Side-chain choices in an antibody against a putative pterin-4-alpha-carbinolamine dehydratase

The target is a putative pterin-4-alpha-carbinolamine dehydratase from Nonomuraea, possibly one domain of the full protein. The site combines strands and loops near its N-terminus, a helix end and the loop after it, and a later loop and helix, presenting both hydrophobic and charged side chains.

Target sequence: MWTQHDNEIRRTVEAPDFLTAIRIVDEIAVEAERLNHHPDIDIRWRKLHLVLTTHDAGGLTDLDYRLAEIIDGIAAKHGA

Starting antibody Fv: VH: DVQLQESGPGLVKPSQSLSLTCTVTGYSIKQLRLYNWIRQFPGNKLEWMGYIVFAGNTYYNPSLKSRISITRDTSKNQFFLQLNSVTTEDTATYYCAISLGDTGYWGQGTLVTVSA VL: DIVLTQSPTIMSVSPGEKVTLTCSASSSVNSNAFYWYQQKPGSSPKVWIYSSSNLASGVPARFSGSGSGTSYSLTISSMEAEDAASYFCLQMSSNPFTFGGGTKLELK

Antibody residues carry H: for the heavy chain or L: for the light chain, numbered sequentially along each; unprefixed residues belong to the target. Every structure and every effect on binding here is a computational prediction, not a measurement. Each mutant is built from and compared with the reference, the best design so far, which stays in place unless outranked.

The first mutant combines H:L34Y and H:Y51I, which on this prediction would make binding weaker. In the reference, H:Leu34 in CDR-H1 rests against Thr61, Asp62 and Tyr65, while H:Tyr51 in CDR-H2 hydrogen-bonds to the Leu60 backbone. Isoleucine cannot make that side-chain bond, and tyrosine may be too large for the leucine's space. The mutant has no reliable pose, so both explanations remain inferences.

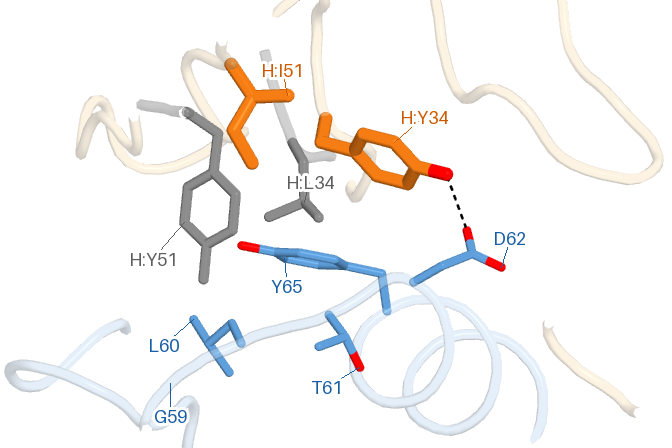
H:L34Y and H:Y51I near Leu60, Thr61, Asp62 and Tyr65, with old side chains gray, new ones orange and target residues blue. These views use one predicted model apiece and draw its polar contacts as dashes; only those that persist from model to model count as bonds in the text.

Once L:S51T and L:N95D are introduced, binding is expected to decrease relative to the reference. L:Ser51 in CDR-L2 hydrogen-bonds to Arg66, and L:Asn95 in CDR-L3 lies against Ala57. Threonine adds a branch, while aspartate may bring an unwelcome negative charge near Asp56. The model cannot place this mutant with confidence, leaving the cause open.

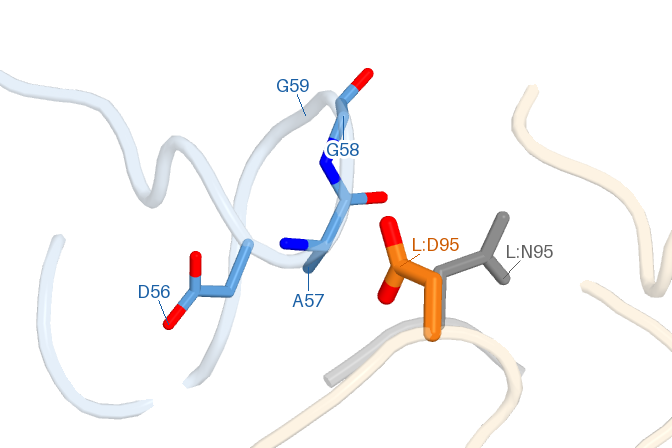
L:N95D laid onto the earlier design's pose, beside Asp56, Ala57, Gly58 and Gly59.

When H:L100E and L:N30L are modeled, the complex is greatly destabilized. H:Leu100 in CDR-H3 bonds to Asp62 through its backbone, so a glutamate here could put like charges together. L:Asn30 in CDR-L1 hydrogen-bonds to the backbone of Leu35 and Asn36, which a leucine side chain cannot do. No dependable pose emerges to test either idea.

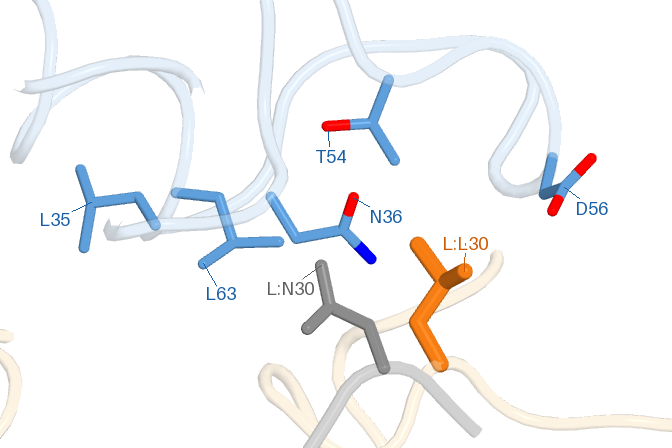
L:N30L with Leu35, Asn36, Thr54, Asp56 and Leu63.

Benchmarked against the reference, the mutant with L:M92S and L:S93Y ranks far higher for predicted binding. In CDR-L3, L:Ser93 only grazes the target, whereas tyrosine lies against Thr54, Asp56 and Leu63. Shortening L:Met92 gives up its contact with Asp62. Elsewhere, L:Asn30 gains contact with Leu63 and L:Asn32 loses a backbone bond to Arg66. The ring plausibly fills unused space, though the two swaps are not separated. Both enter the reference.

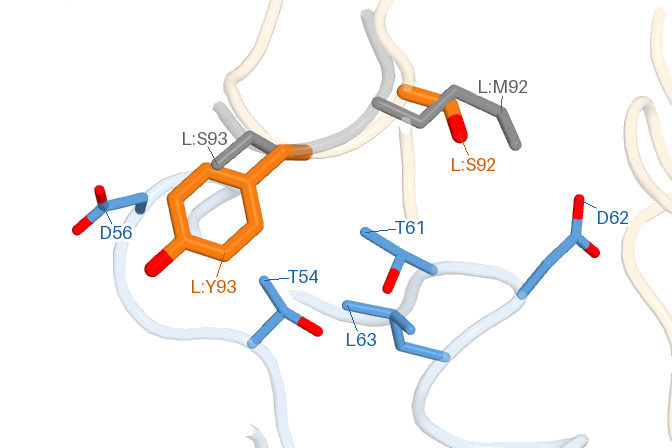
L:S93Y and L:M92S among Thr54, Asp56, Thr61, Asp62 and Leu63.

Taken as a pair, H:R33Y and L:N95W appear to disfavor binding strongly in the model. The salt bridge from H:Arg33 in CDR-H1 to Glu69 becomes a neutral hydrogen bond with some packing. Tryptophan spreads from Ala57 across Gly58, Gly59 and Leu60, bonding to the last one's backbone. L:Asn32 regains its Arg66 bond, but H:Tyr59 loses contact with Gly59 and H:Ser99 its bond to Asp62. The added surface apparently cannot repay the lost charge pair or the disturbed neighbors.

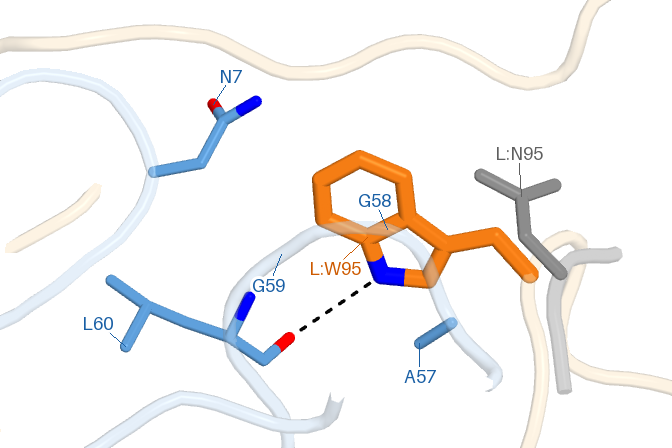
L:N95W beside Asn7 and the loop from Ala57 to Leu60.

The next mutant carries H:L32A and L:Y93F, and predicted binding is diminished. H:Leu32 in CDR-H1 touches both Trp2 and Tyr65, while alanine reaches only Tyr65. Phenylalanine stays against Asp56 but loses Thr54 and Leu63, so the tyrosine hydroxyl may help seat the ring. H:Tyr59 also loses its bond to the Asp6 backbone. Both swaps reduce packing, and either could be responsible.

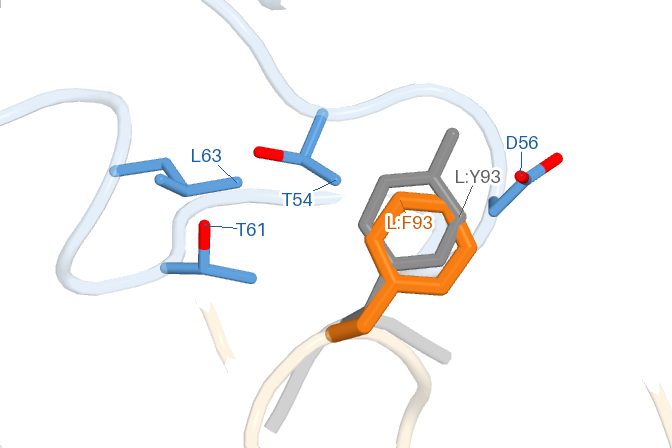
L:Y93F with Thr54, Asp56, Thr61 and Leu63.

Swapping in L:N32Y and L:Y93K would, on this prediction, make binding much weaker. L:Asn32 in CDR-L1 sits against Leu35 and hydrogen-bonds to the backbone of Arg34 and Leu35, a close fit that a bulky ring may spoil. Lysine could in principle pair with Asp56, but lacks the flat face of L:Tyr93. The pose is too uncertain to show the new contacts.

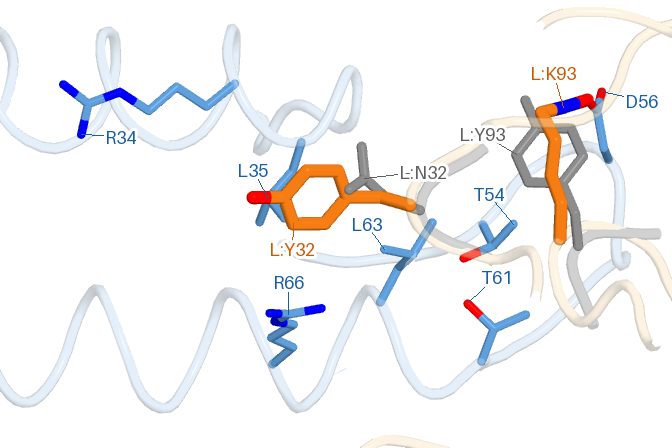
L:Y93K and L:N32Y near Arg34, Leu35, Asp56, Leu63 and Arg66.

With H:L32E and L:F97H in place, binding is expected to fall below the reference. Glutamate keeps Tyr65 but loses Trp2 and approaches the like-charged Asp72. In CDR-L3, the smaller, more polar histidine only brushes Thr61, which L:Phe97 covers. The L:Asn32 bond to Arg66 returns, while H:Ser99 loses its Asp62 bond and L:Tyr93 its Thr54 contact. Repulsion and looser packing are both plausible costs.

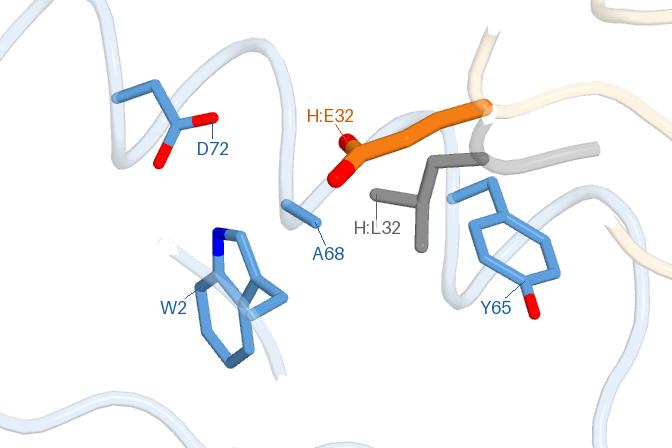
H:L32E among Trp2, Tyr65, Ala68 and Asp72.

Modeling H:L34F with H:S99D leaves the complex much less stable. H:Ser99 in CDR-H3 hydrogen-bonds to Asp62, and aspartate would replace that partner with a like charge. Phenylalanine may crowd the space H:Leu34 fills beside Thr61 and Tyr65. There is no trustworthy pose, and although both aromatic swaps at H:34 belong to poorer mutants, neither is tested alone.

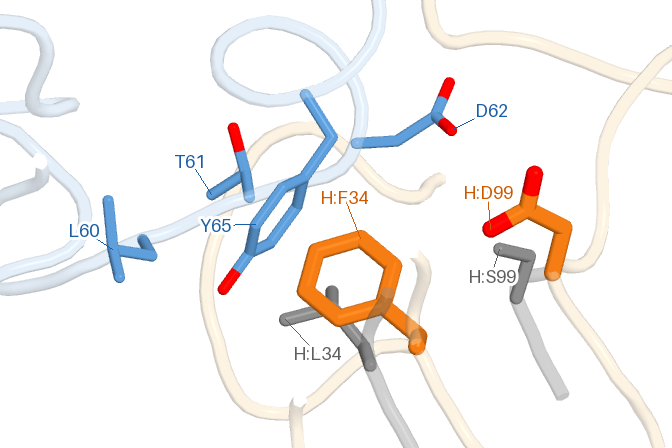
H:L34F and H:S99D near Leu60, Thr61, Asp62 and Tyr65.

Against the reference, the H:V53T mutant ranks higher for predicted binding. H:Val53 in CDR-H2 makes only glancing contact with Gln4, Leu60 and Tyr65. Threonine has nearly the same shape but trades a methyl for a hydroxyl, and it both nestles against Gln4 and hydrogen-bonds to it. That bond probably explains the gain, despite H:Leu34 losing contact with Asp62. This mutant becomes the reference.

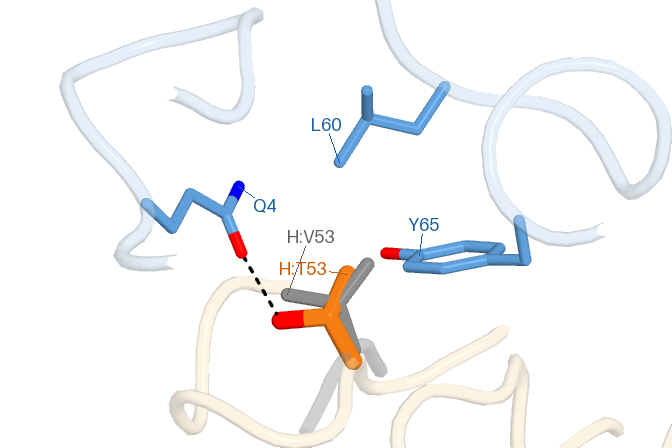
H:V53T with Gln4, Leu60 and Tyr65.

Taken together, H:L32Y and L:Y93S appear strongly unfavorable for predicted binding. Tyrosine at H:32 keeps Trp2 and Tyr65 and adds bonds to the backbone of Met1 and Trp2, while H:Asp102 gains a salt bridge to Arg66. However, serine at L:93 gives up the ring's packing, and H:Tyr59 loses its hold on Asp6 and Asn7. Those losses seem to dominate, so the merit of H:L32Y itself is unknown.

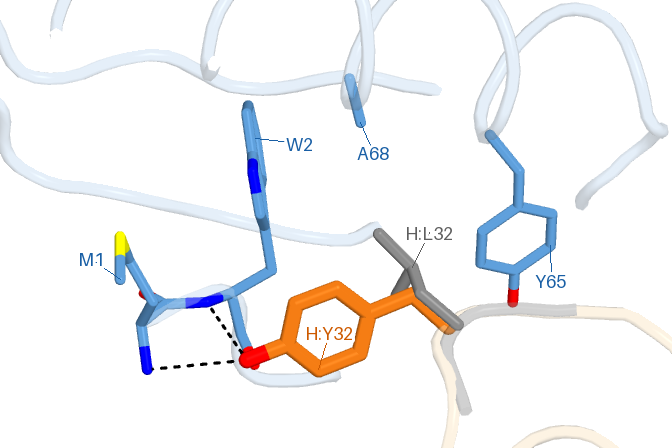
H:L32Y beside Met1, Trp2, Tyr65 and Ala68.

For the mutant with L:N32D and L:S94E, predicted binding is sharply diminished. Aspartate still touches Leu35 but loses the bonds to the Arg34 and Leu35 backbone, probably because it cannot donate to carbonyls as asparagine does. Neighboring L:Asn30 loses its backbone partners and Leu63 too. In CDR-L3, glutamate replaces the L:Ser94 bond to the Asp56 backbone with mere contact against that acidic residue.

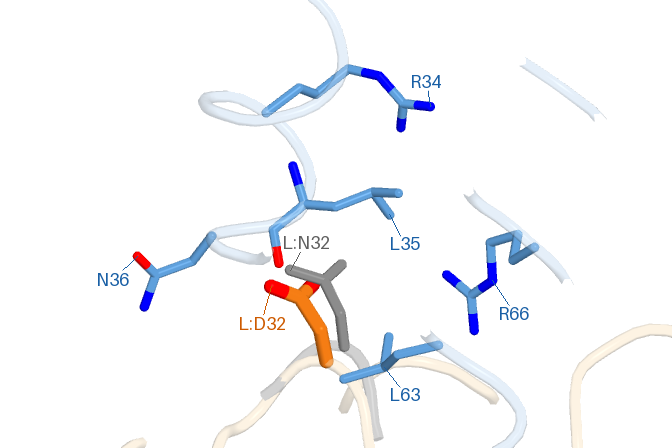
L:N32D with Arg34, Leu35, Asn36, Leu63 and Arg66.

On this prediction, H:F54N would make binding weaker. The ring of H:Phe54 in CDR-H2 contacts Thr3, Gln4, Ile9 and Tyr65, whereas asparagine scarcely reaches Tyr65. H:Leu34 recovers its Asp62 contact, but H:Gly101 loses its backbone bond to that residue. Because this swap is made alone, it offers good evidence that the patch prefers a large hydrophobic side chain.

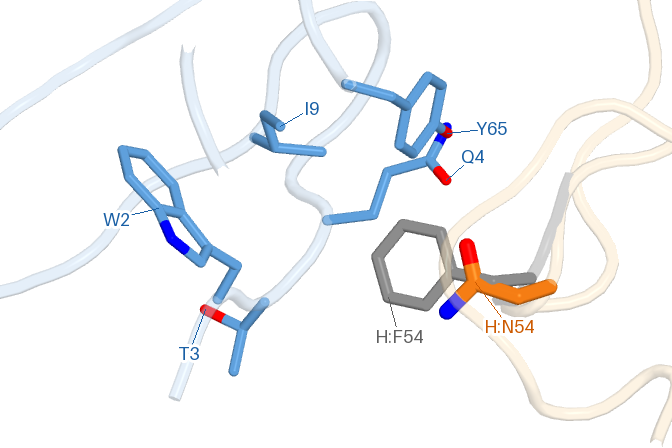
H:F54N near Trp2, Thr3, Gln4, Ile9 and Tyr65.

Once H:Y59K and L:S51Q are made, binding is expected to increase relative to the reference. Lysine in CDR-H2 keeps the hydrogen bond to Asn7 and trades the Asp6 backbone for that of Gly58, giving up the ring's packing. Glutamine preserves the bond to Arg66, and H:Tyr51 gains contact with Leu60. Long, flexible polar side chains may reach these partners more comfortably, but the contacts do not clearly explain the gain or assign credit. Both swaps are carried forward.

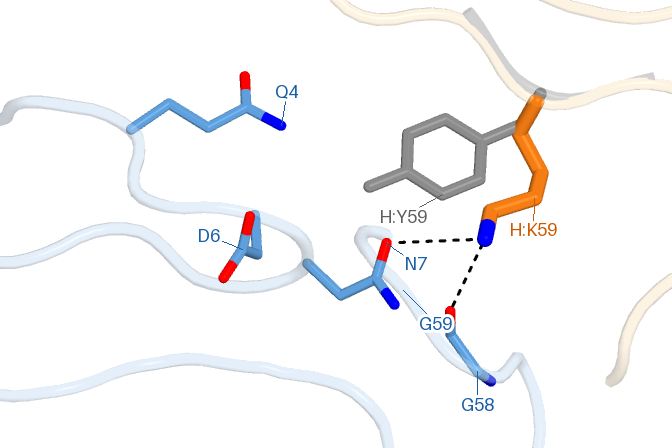
H:Y59K with Gln4, Asp6, Asn7, Gly58 and Gly59.

When L:N30Y is modeled, the complex is strongly destabilized. Tyrosine keeps the bonds to the Leu35 and Asn36 backbone and the contact with Leu63, and adds bonding and packing with Asn36. Its neighbors, though, lose out: L:Asn32 gives up its Arg34 bond and Leu35 packing, and L:Ala33 comes away from Leu63. The larger residue probably displaces the rest of CDR-L1, so its own contacts are a poor guide.

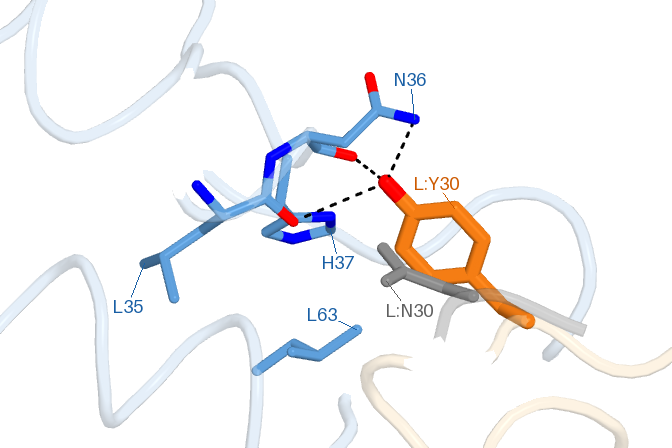
L:N30Y beside Leu35, Asn36, His37 and Leu63.

Compared with the reference, the mutant with H:R33Q and L:Y93S ranks far lower for predicted binding. Neutral glutamine loses the Glu69 salt bridge and only skims Asp62 and Tyr65. In this reference, L:Tyr93 lies against Thr54, Asp56 and Leu63, hydrogen-bonds to Asp56 and pairs backbone to backbone with Ala57; serine leaves only faint contact. Both losses probably matter, in unknown shares.

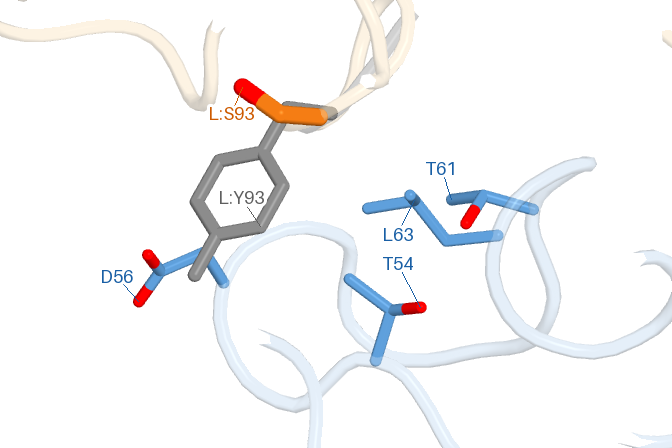
L:Y93S with Thr54, Asp56, Thr61 and Leu63.

The best design overall carries H:V53T, H:Y59K, L:S51Q, L:M92S and L:S93Y. It ranks far above the start for predicted binding, and its interface is modeled with confidence.

Final antibody Fv: VH: DVQLQESGPGLVKPSQSLSLTCTVTGYSIKQLRLYNWIRQFPGNKLEWMGYITFAGNTKYNPSLKSRISITRDTSKNQFFLQLNSVTTEDTATYYCAISLGDTGYWGQGTLVTVSA VL: DIVLTQSPTIMSVSPGEKVTLTCSASSSVNSNAFYWYQQKPGSSPKVWIYQSSNLASGVPARFSGSGSGTSYSLTISSMEAEDAASYFCLQSYSNPFTFGGGTKLELK

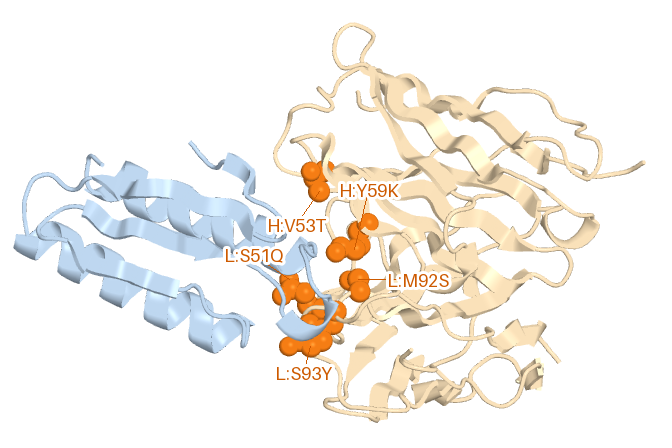
The whole final complex, with the target pale blue, the binder pale orange and side chains that differ from the start as orange spheres.

For this target, the predictions favor hydrophobic cover at several patches: phenylalanine at H:54 against Ile9 and Tyr65, leucine at H:32 against Trp2, leucine at H:34 and phenylalanine at L:97 against Thr61, and tyrosine at L:93, alongside serine at L:92, against Thr54, Asp56 and Leu63. Every mutant replacing that tyrosine ranks lower, though each includes a second swap.

Around these patches, the predictions favor well-matched polar groups. Compact asparagines at L:30 and L:32 meet the backbone from Arg34 to Asn36, threonine at H:53 meets Gln4, and H:Tyr51 and L:Ser94 bond to the backbone of Leu60 and Asp56, respectively. Lysine at H:59 reaches Asn7 and Gly58, and glutamine at L:51 reaches Arg66. H:Arg33 pairs with Glu69 and H:Asp102 with Arg66, while the CDR-H3 backbone holds Asp62.

The predictions disfavor new acidic side chains near Asp56, Asp62 or Asp72, loss of the positive charge facing Glu69, and bulk that dislodges neighboring contacts. Most of these lessons rest on paired swaps; the most direct support is for threonine at H:53, keeping the ring at H:54, and keeping tyrosine out of L:30.